Client: What is the target, and where does the binder sit?

Consultant: It is a STAS domain-containing protein from Oxalobacter. The site is a largely helical surface with adjoining loops, and the binder is a nanobody. The structures and binding effects here are computed estimates that only experiments could confirm.

Client: The target sequence is: MSVSITSLSFSSAKEALKTGLEAIKGGQTAFDLGSITTTDSSSIAVMLAWQRAAKAASTPLQFLNTPDNILSLAALYGVTDLLGLPAPVNAHGEATH

The starting nanobody, numbered sequentially rather than by an antibody scheme, is: QVQLVETGGGLVQAGGSLRLSCAASGNISSIKEMGWFRQAPGKQRELVAAILLFDVTVYADSVKGRFTISRDNTKGSVYLQMNSLKPEDTAVYYCAASLGFTANGEYDYWGRGTQVTVSS

Computed backbone of the complex, before any changes:
């Protein structure tokens, strides 16, 4: 039911994109991001590409256990809703929306 | 070292269009990410649009469908086509570039900005 994603930064972006697209084609509907420790804007680019592929395949895709830094970057880039993510929390652990 | 210079700002009537250009010079082959930010008087600087890895473009909700970011990789230039301008778009617009893929939304190099004023 879910796929665990362990790396999603620039150094792994190509491989993460490829393996995630194959998982979506194979009918996977959830990616667990809870093991990711290093994130950057390439994480957002890959996640957007994944959601676009899932939408084209009419297959829902959900991200589980999204790291706070990814939530912050998604909010910065205005893509929180497009990615299906919860609103980011501030430095005090409060939702900012 | 990278230097960024914005051009194309000015005064325009609501509903009008402007095209901003950002010329990059210096070590432009090292640039990984570029974007446009804006800051209105009394407000925090906010992202307008950026080009990320795989040429993925992102836009602030307030400008989606009206603004288009594009890039000329051979010149290290980035552009912002602004259509259907509103008085709320009045701000100083900054070009920004990063040598890495940003982890916190901070960019390494910034232009001095160009004023865009939209009159009603």
């Amino acid at each position: 039911m879910s796929v665990s994603i362990t790396s999603l930064s620039f150094s792994s972006a190509k491989e993460a994109l490829k393996t995630g697209l194959e998982a979506i084609k194979g009918g996977q509907t959830a990616f667990d991001l809870g093991s990711i420790t290093t994130t950057d804007s390439s994480s957002i680019a890959v996640m957007l590409a994944w959601q676009r592929a899932a939408k084209a395949a009419s297959t829902p895709l959900q991200f589980l256990n999204t790291p706070d830094n990814i939530l912050s970057l998604a909010a910065l880039y205005g893509v929180t809703d497009l990615l299906g993510l919860p609103a980011p929390v501030n430095a005090h652990g409060e939702a900012t929306h | 070292q990278v230097q960024l210079v914005e051009t194309g700002g000015g005064l325009v009537q609501a509903g009008g269009s402007l095209r901003l250009s950002c010329a990059a010079s210096g070590n432009i082959s090292s640039i990984k990410e570029m974007g446009w930010f804006r800051q209105a008087p009394g407000k925090q600087r906010e992202l307008v649009a950026a080009i990320l890895l795989f040429d993925v473009t992102v836009y602030a909700d307030s400008v989606k469908g009206r603004f288009t970011i594009s890039r000329d990789n051979t010149k290290g230039s980035v552009y912002l086509q602004m259509n259907s301008l509103k008085p709320e778009d009045t701000a100083v617009y900054y070009c920004a570039a990063s040598l890495g893929f940003t982890a916190n939304g901070e960019y390494d190099y910034w232009g001095r900005g160009t004023q865009v004023t939209v009159s009603s």

Consultant: That is the current lead until a variant beats it. Changes from other variants are discarded.

Client: Would L52T with G105I help or hurt the interaction?

Consultant: Hurt badly, by prediction, leaving no reliable bound arrangement. Binder Leu52 in CDR2 rests against target Ile44 and Tyr77, while Gly105 in CDR3 only grazes target Leu73 and Leu76. Shorter, polar threonine may cover its greasy patch poorly, though isoleucine could also contribute.

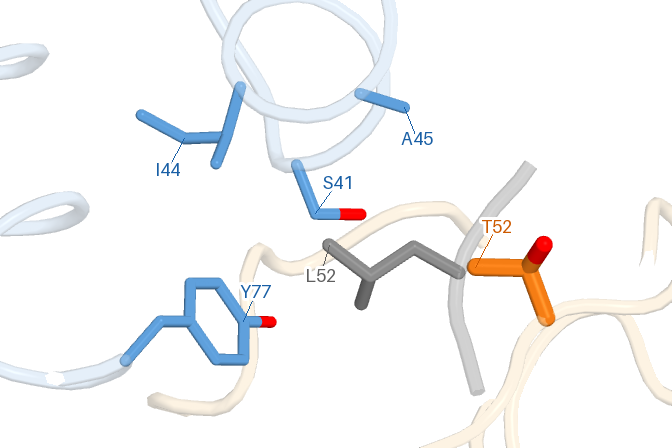
L52T overlaid on the lead's pose near target Ile44 and Tyr77, with the old side chain gray, the new orange and target residues blue. Each close-up shows one of several predicted models, with close polar atoms joined by dashes; some don't hold up in repeat predictions, and the text doesn't count them.

Client: Your verdict on L53H with G105I: help, hindrance or neither?

Consultant: A predicted hindrance. Binder His53 keeps leucine's contacts with target Phe10 and Ser42, and Ile105 settles against target Ser72, Leu73 and Leu76. However, binder Thr102 loses its backbone-to-backbone hydrogen bond with target Ser41, which may outweigh the added packing.

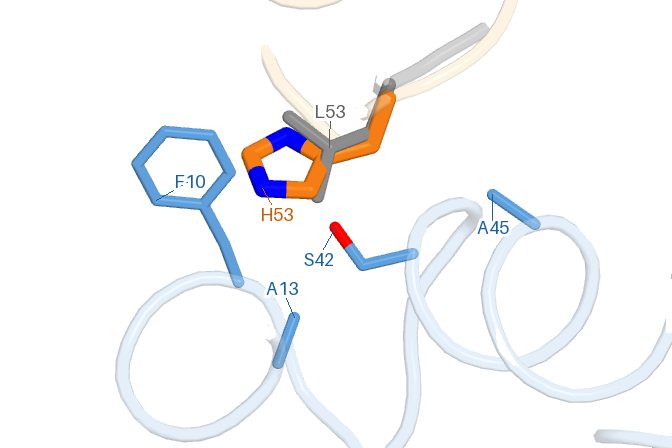
L53H beside target Phe10 and Ser42.

Client: Briefly: L53F with Y107R, and binding?

Consultant: Sharply impaired in the prediction, with no dependable placement. Phenylalanine may crowd target Phe10 and Ser42, while arginine puts charge where binder Tyr107 brushes target Tyr77.

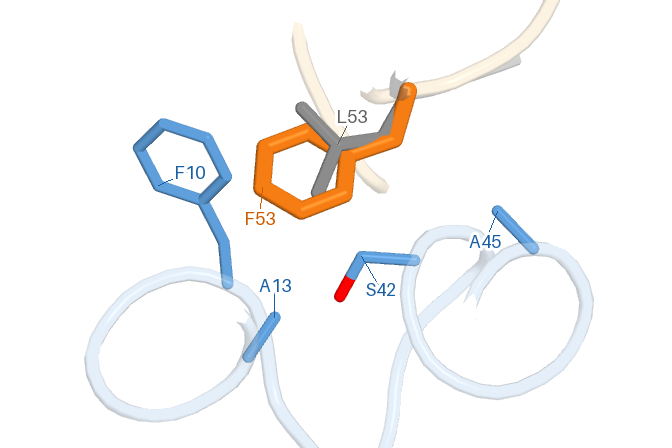
L53F near target Phe10 and Ser42.

Client: Do L52V, Y59R and A103L improve or worsen binding?

Consultant: They are expected to worsen it greatly, and the docking becomes uncertain. Binder Tyr59 only skims target Tyr77 and Gly78, whereas Ala103 touches target Asp40. Leucine may suit that acidic neighbor poorly, or valine may fall short of target Ile44.

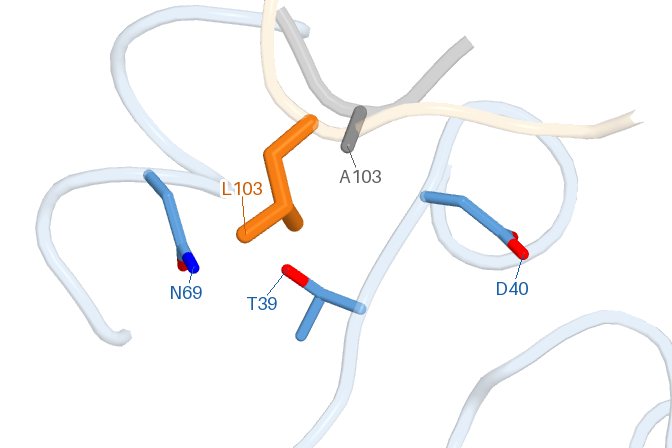
A103L near target Thr39 and Asp40.

Client: With L52F and F54L, is the binder stronger or weaker?

Consultant: Much weaker, as modelled, with no convincing complex. Binder Phe54 lies along target Ala13, Lys14 and Leu17. Swapping ring and leucine preserves composition, so shape probably matters as well as greasiness.

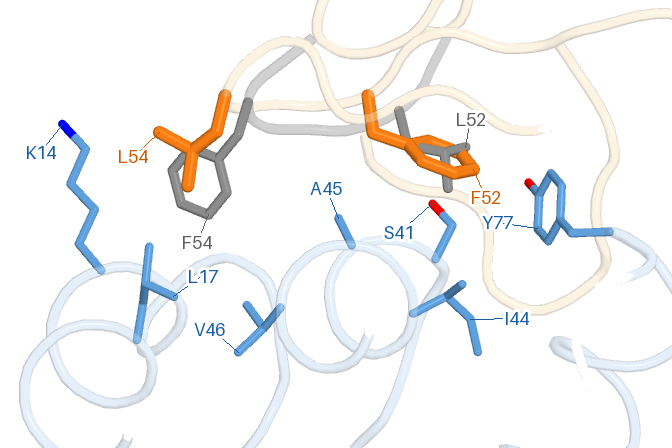
L52F and F54L near target Leu17, Ile44 and Tyr77.

Client: Would E33M, L52R and V58Q help or hurt?

Consultant: Hurt severely; the prediction finds no trustworthy fit. Binder Glu33 in CDR1 hydrogen-bonds to target Ser41 and Tyr77, which methionine cannot comparably do. Arginine and glutamine also bring polarity to nonpolar contacts, including binder Val58's with target Tyr77 and Val79.

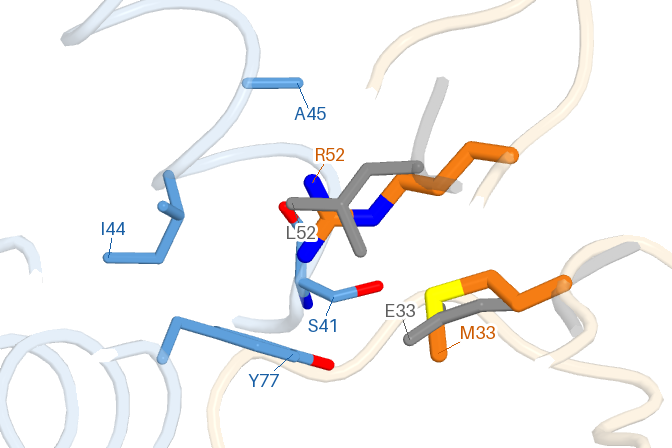
L52R and E33M overlaid on the lead's pose near target Ser41 and Tyr77.

Client: What is your verdict on V58Y with Y107I?

Consultant: A major predicted hindrance, with the binder's position unresolved. Tyrosine may be too large for valine's place against target Tyr77 and Val79. Binder Tyr107 has little contact to lose, but could support its loop.

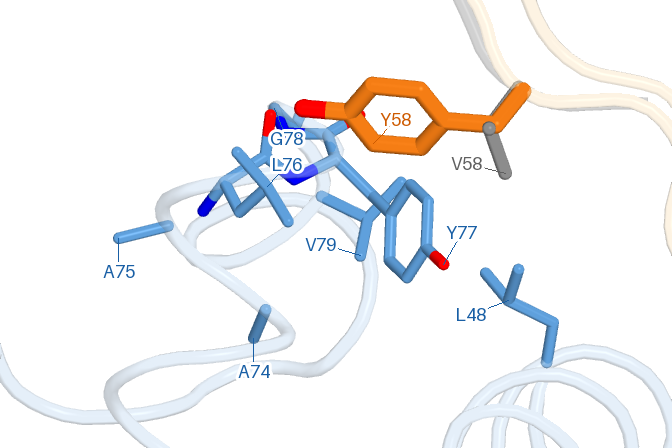
V58Y overlaid on the lead's pose near target Tyr77 and Val79.

Client: Briefly: F101L with T102S?

Consultant: Computed binding drops steeply, without a credible bound structure. Binder Phe101 leans on target Phe10 and Asp40, and Thr102 bonds to target Ser41 through its backbone. Losing the ring and threonine's branching may loosen CDR3.

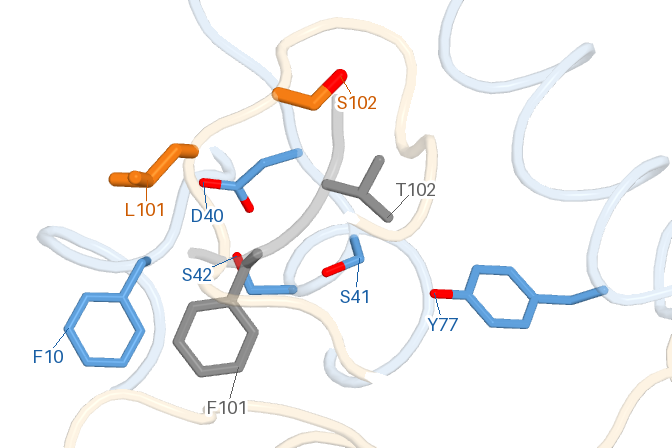
T102S and F101L near target Phe10, Asp40 and Ser41.

Client: Do E33Y, Y59D and F101Y improve or worsen things?

Consultant: They worsen predicted binding greatly, leaving the placement uncertain. A bulky tyrosine may disrupt binder Glu33's bonds to target Ser41 and Tyr77. The added charge at binder position 59 and hydroxyl at 101 cannot be judged separately.

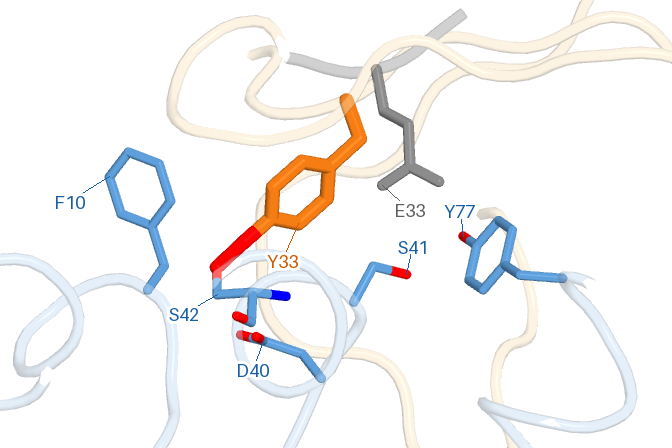
E33Y near target Ser41 and Tyr77.

Client: Stronger or weaker with V58K and F101I?

Consultant: Far weaker, by prediction, with no settled arrangement. Lysine brings charge toward nonpolar target Val79, and isoleucine lacks the flat ring that meets target Phe10. Either could be responsible.

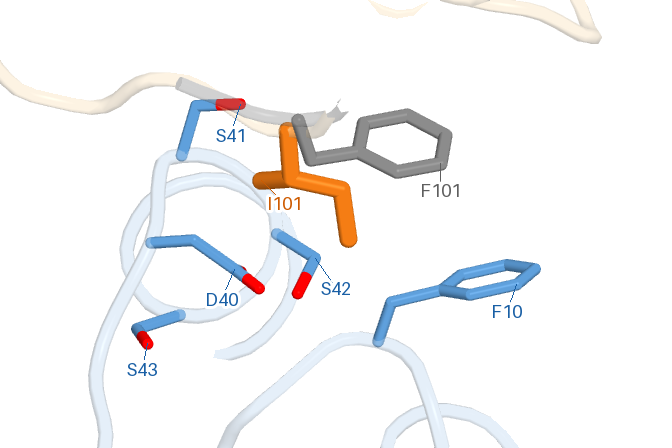
F101I overlaid on the lead's pose near target Phe10 and Asp40.

Client: Would N104Y with G105S help or hurt?

Consultant: Hurt, as modelled. Binder Tyr104, like the asparagine, hardly reaches target Leu73, while Ser105 now meets target Leu76. These contacts don't explain the decline; the loop may need glycine's conformational freedom.

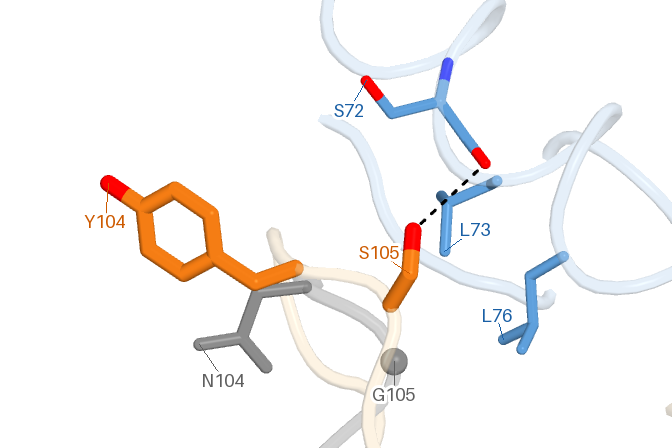
G105S and N104Y near target Leu73 and Leu76.

Client: Your verdict on L52K, V56S and F101I?

Consultant: A large predicted hindrance, with no reliable docking. Binder Val56 covers target Ala45 and Leu48, which small, polar serine probably does less well. Lysine also places charge by target Ile44, and the ring facing target Phe10 disappears.

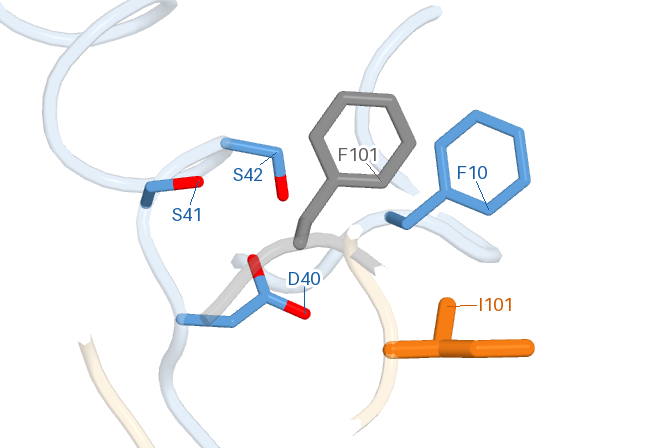
F101I overlaid on the lead's pose beside target Phe10 and Ser42.

Client: Briefly: F54Y with Y107K?

Consultant: They impair predicted binding. Binder Tyr54 keeps touching target Leu17 and hydrogen-bonds to target Lys14's backbone, while Lys107 remains marginal to target Tyr77. But binder Glu33 loses its bond to that tyrosine, perhaps cancelling the gain.

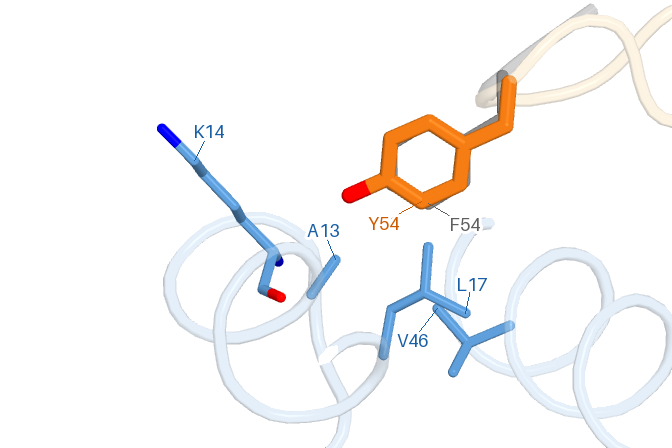
F54Y beside target Lys14 and Leu17.

Client: Do A50L, L52G and F54L improve or worsen binding?

Consultant: They are predicted to worsen it markedly, and no clear complex emerges. Binder Ala50 already touches target Tyr77, so leucine may crowd it. Glycine removes the side chain meeting target Ile44, and target Leu17 loses its aromatic partner.

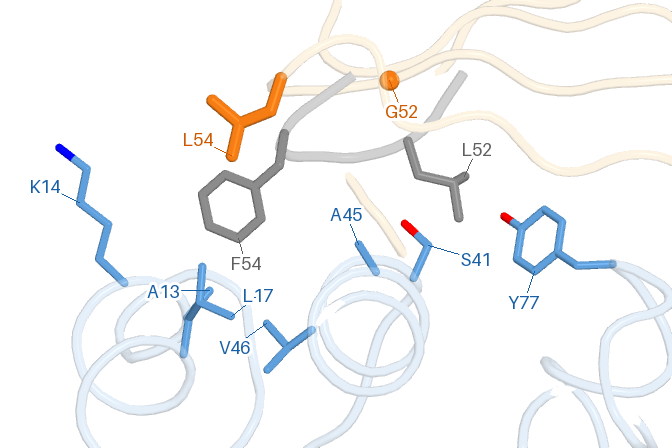
F54L and L52G overlaid on the lead's pose near target Leu17 and Tyr77.

Client: Stronger or weaker with T102G, A103T and N104T?

Consultant: Much weaker, in the model, with the fit undetermined. This binder stretch runs past target Asp40 and Ser41. Flexible glycine followed by branched threonines may disfavor the backbone shape that bonds to the serine.

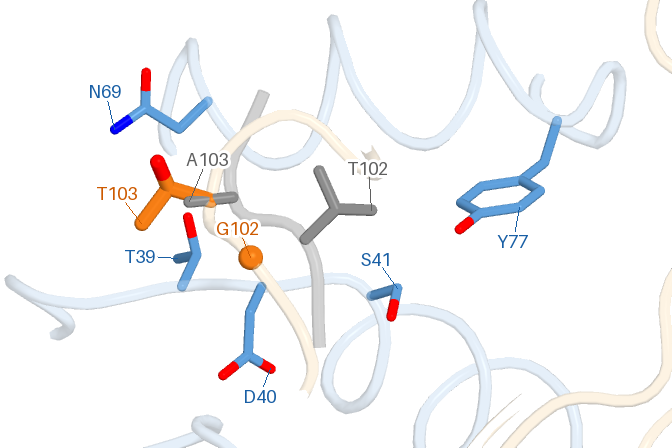
T102G and A103T near target Asp40 and Ser41.

Client: Would F101L with T102I help or hurt?

Consultant: Hurt, by prediction. Binder Leu101 makes no lasting target contact, and Ile102 keeps only the backbone-to-backbone bond with target Ser41. Still, this fares better than F101L with T102S, suggesting that branched isoleucine holds the loop better than serine.

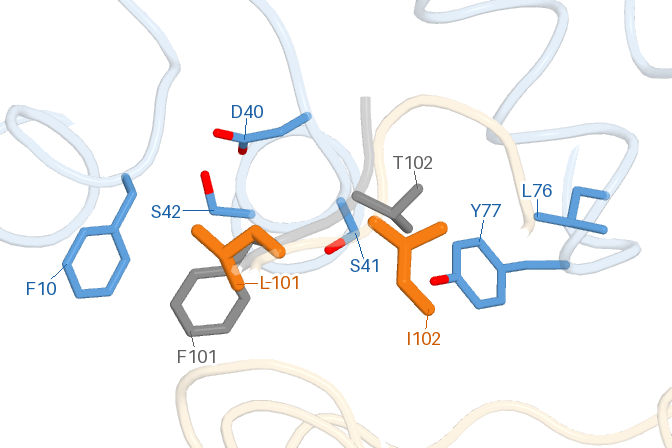
T102I and F101L near target Phe10 and Ser41.

Client: Your verdict on V56Q with Y59F?

Consultant: A predicted help, so this becomes the current lead. Binder Gln56 retains target Ala45 and Leu48, reaches target Ala49 and hydrogen-bonds to target Arg52. Binder Phe59 has no steady target contact. Glutamine's longer reach is the likelier explanation, though it isn't tested alone.

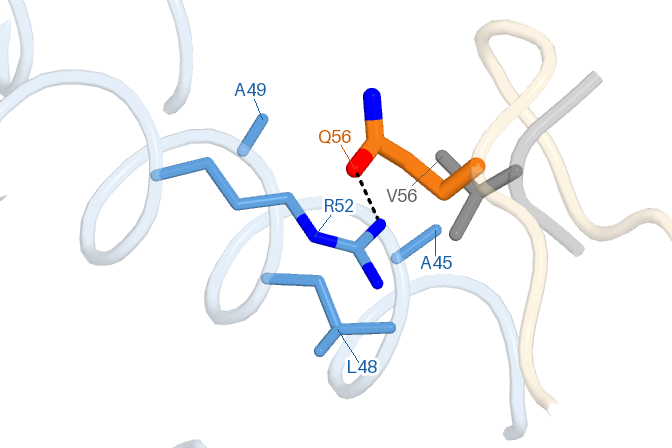
V56Q beside target Ala45, Leu48, Ala49 and Arg52.

Client: Briefly: Q56I with T102P?

Consultant: They improve predicted binding, and both carry forward. Binder Ile56 gives up the bond to target Arg52 but still covers target Ala45, Leu48 and Ala49, a good match for a hydrocarbon side chain. Binder Pro102 keeps the backbone-to-backbone bond with target Ser41 and may stiffen the loop. Meanwhile, binder Ala103 gains contact with target Asp40, and Phe54 loses target Val46. Neither change can take sole credit.

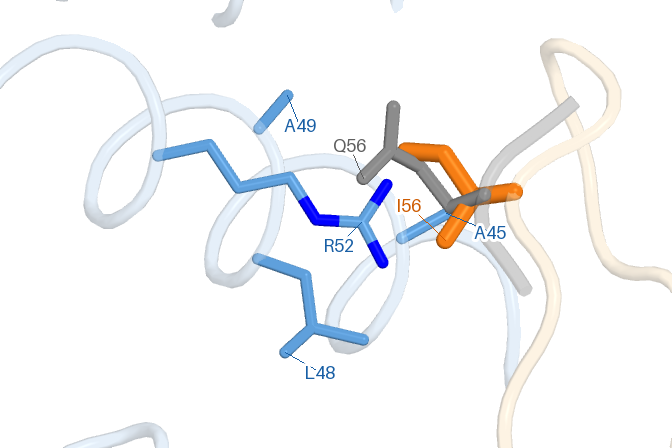
Q56I beside target Ala45, Leu48 and Ala49.

Client: Do F54Y, F101Y and A103E improve or worsen binding?

Consultant: They improve it, as computed, giving a new lead. Binder Tyr54 trades contact with target Ala13 for a hydrogen bond to target Lys14's backbone, keeping Leu17. Binder Tyr101 preserves the ring against target Phe10 and Asp40. Binder Glu103 also touches Asp40 despite their like charges, and Ile56 loses target Ala49. The new bond may help, but it also appears with Y107K, where the variant falls behind, so context seems to matter.

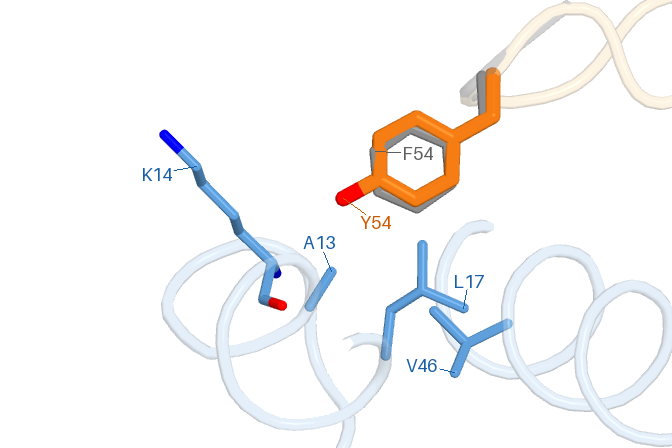
F54Y near target Ala13, Lys14 and Leu17.

Client: Which design is best overall?

Consultant: That last one, carrying F54Y, V56I, Y59F, F101Y, T102P and A103E. It is predicted to bind far better than the start, with a confidently modelled interface.

Its sequence is: QVQLVETGGGLVQAGGSLRLSCAASGNISSIKEMGWFRQAPGKQRELVAAILLYDITVFADSVKGRFTISRDNTKGSVYLQMNSLKPEDTAVYYCAASLGYPENGEYDYWGRGTQVTVSS

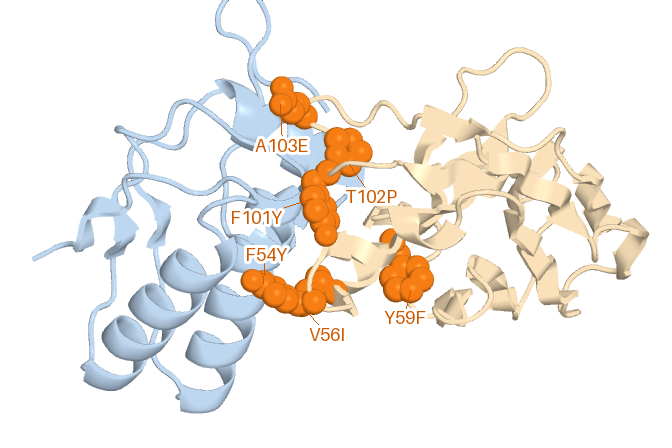
The final complex, with the target pale blue, the binder pale orange and side chains differing from the start as orange spheres.

Client: What does this target want from a binder?

Consultant: The predictions favor close-fitting nonpolar side chains around target Tyr77, supplied by binder Leu47, Leu52 and Val58, with Leu53 against target Phe10 and Ile56 over target Ala45 and Leu48. They favor aromatic rings at binder positions 54 and 101, tyrosines in the best design.

The polar anchors are binder Glu33 to target Ser41 and Tyr77, binder Lys64 to target Gly78's backbone, and binder position 102's backbone to Ser41, where proline fits.

The predictions argue against replacing binder Leu52 or Glu33, adding bulk or charge at 58, removing either ring, or putting small, flexible residues at 102. Because every variant combines changes, these preferences remain inferences.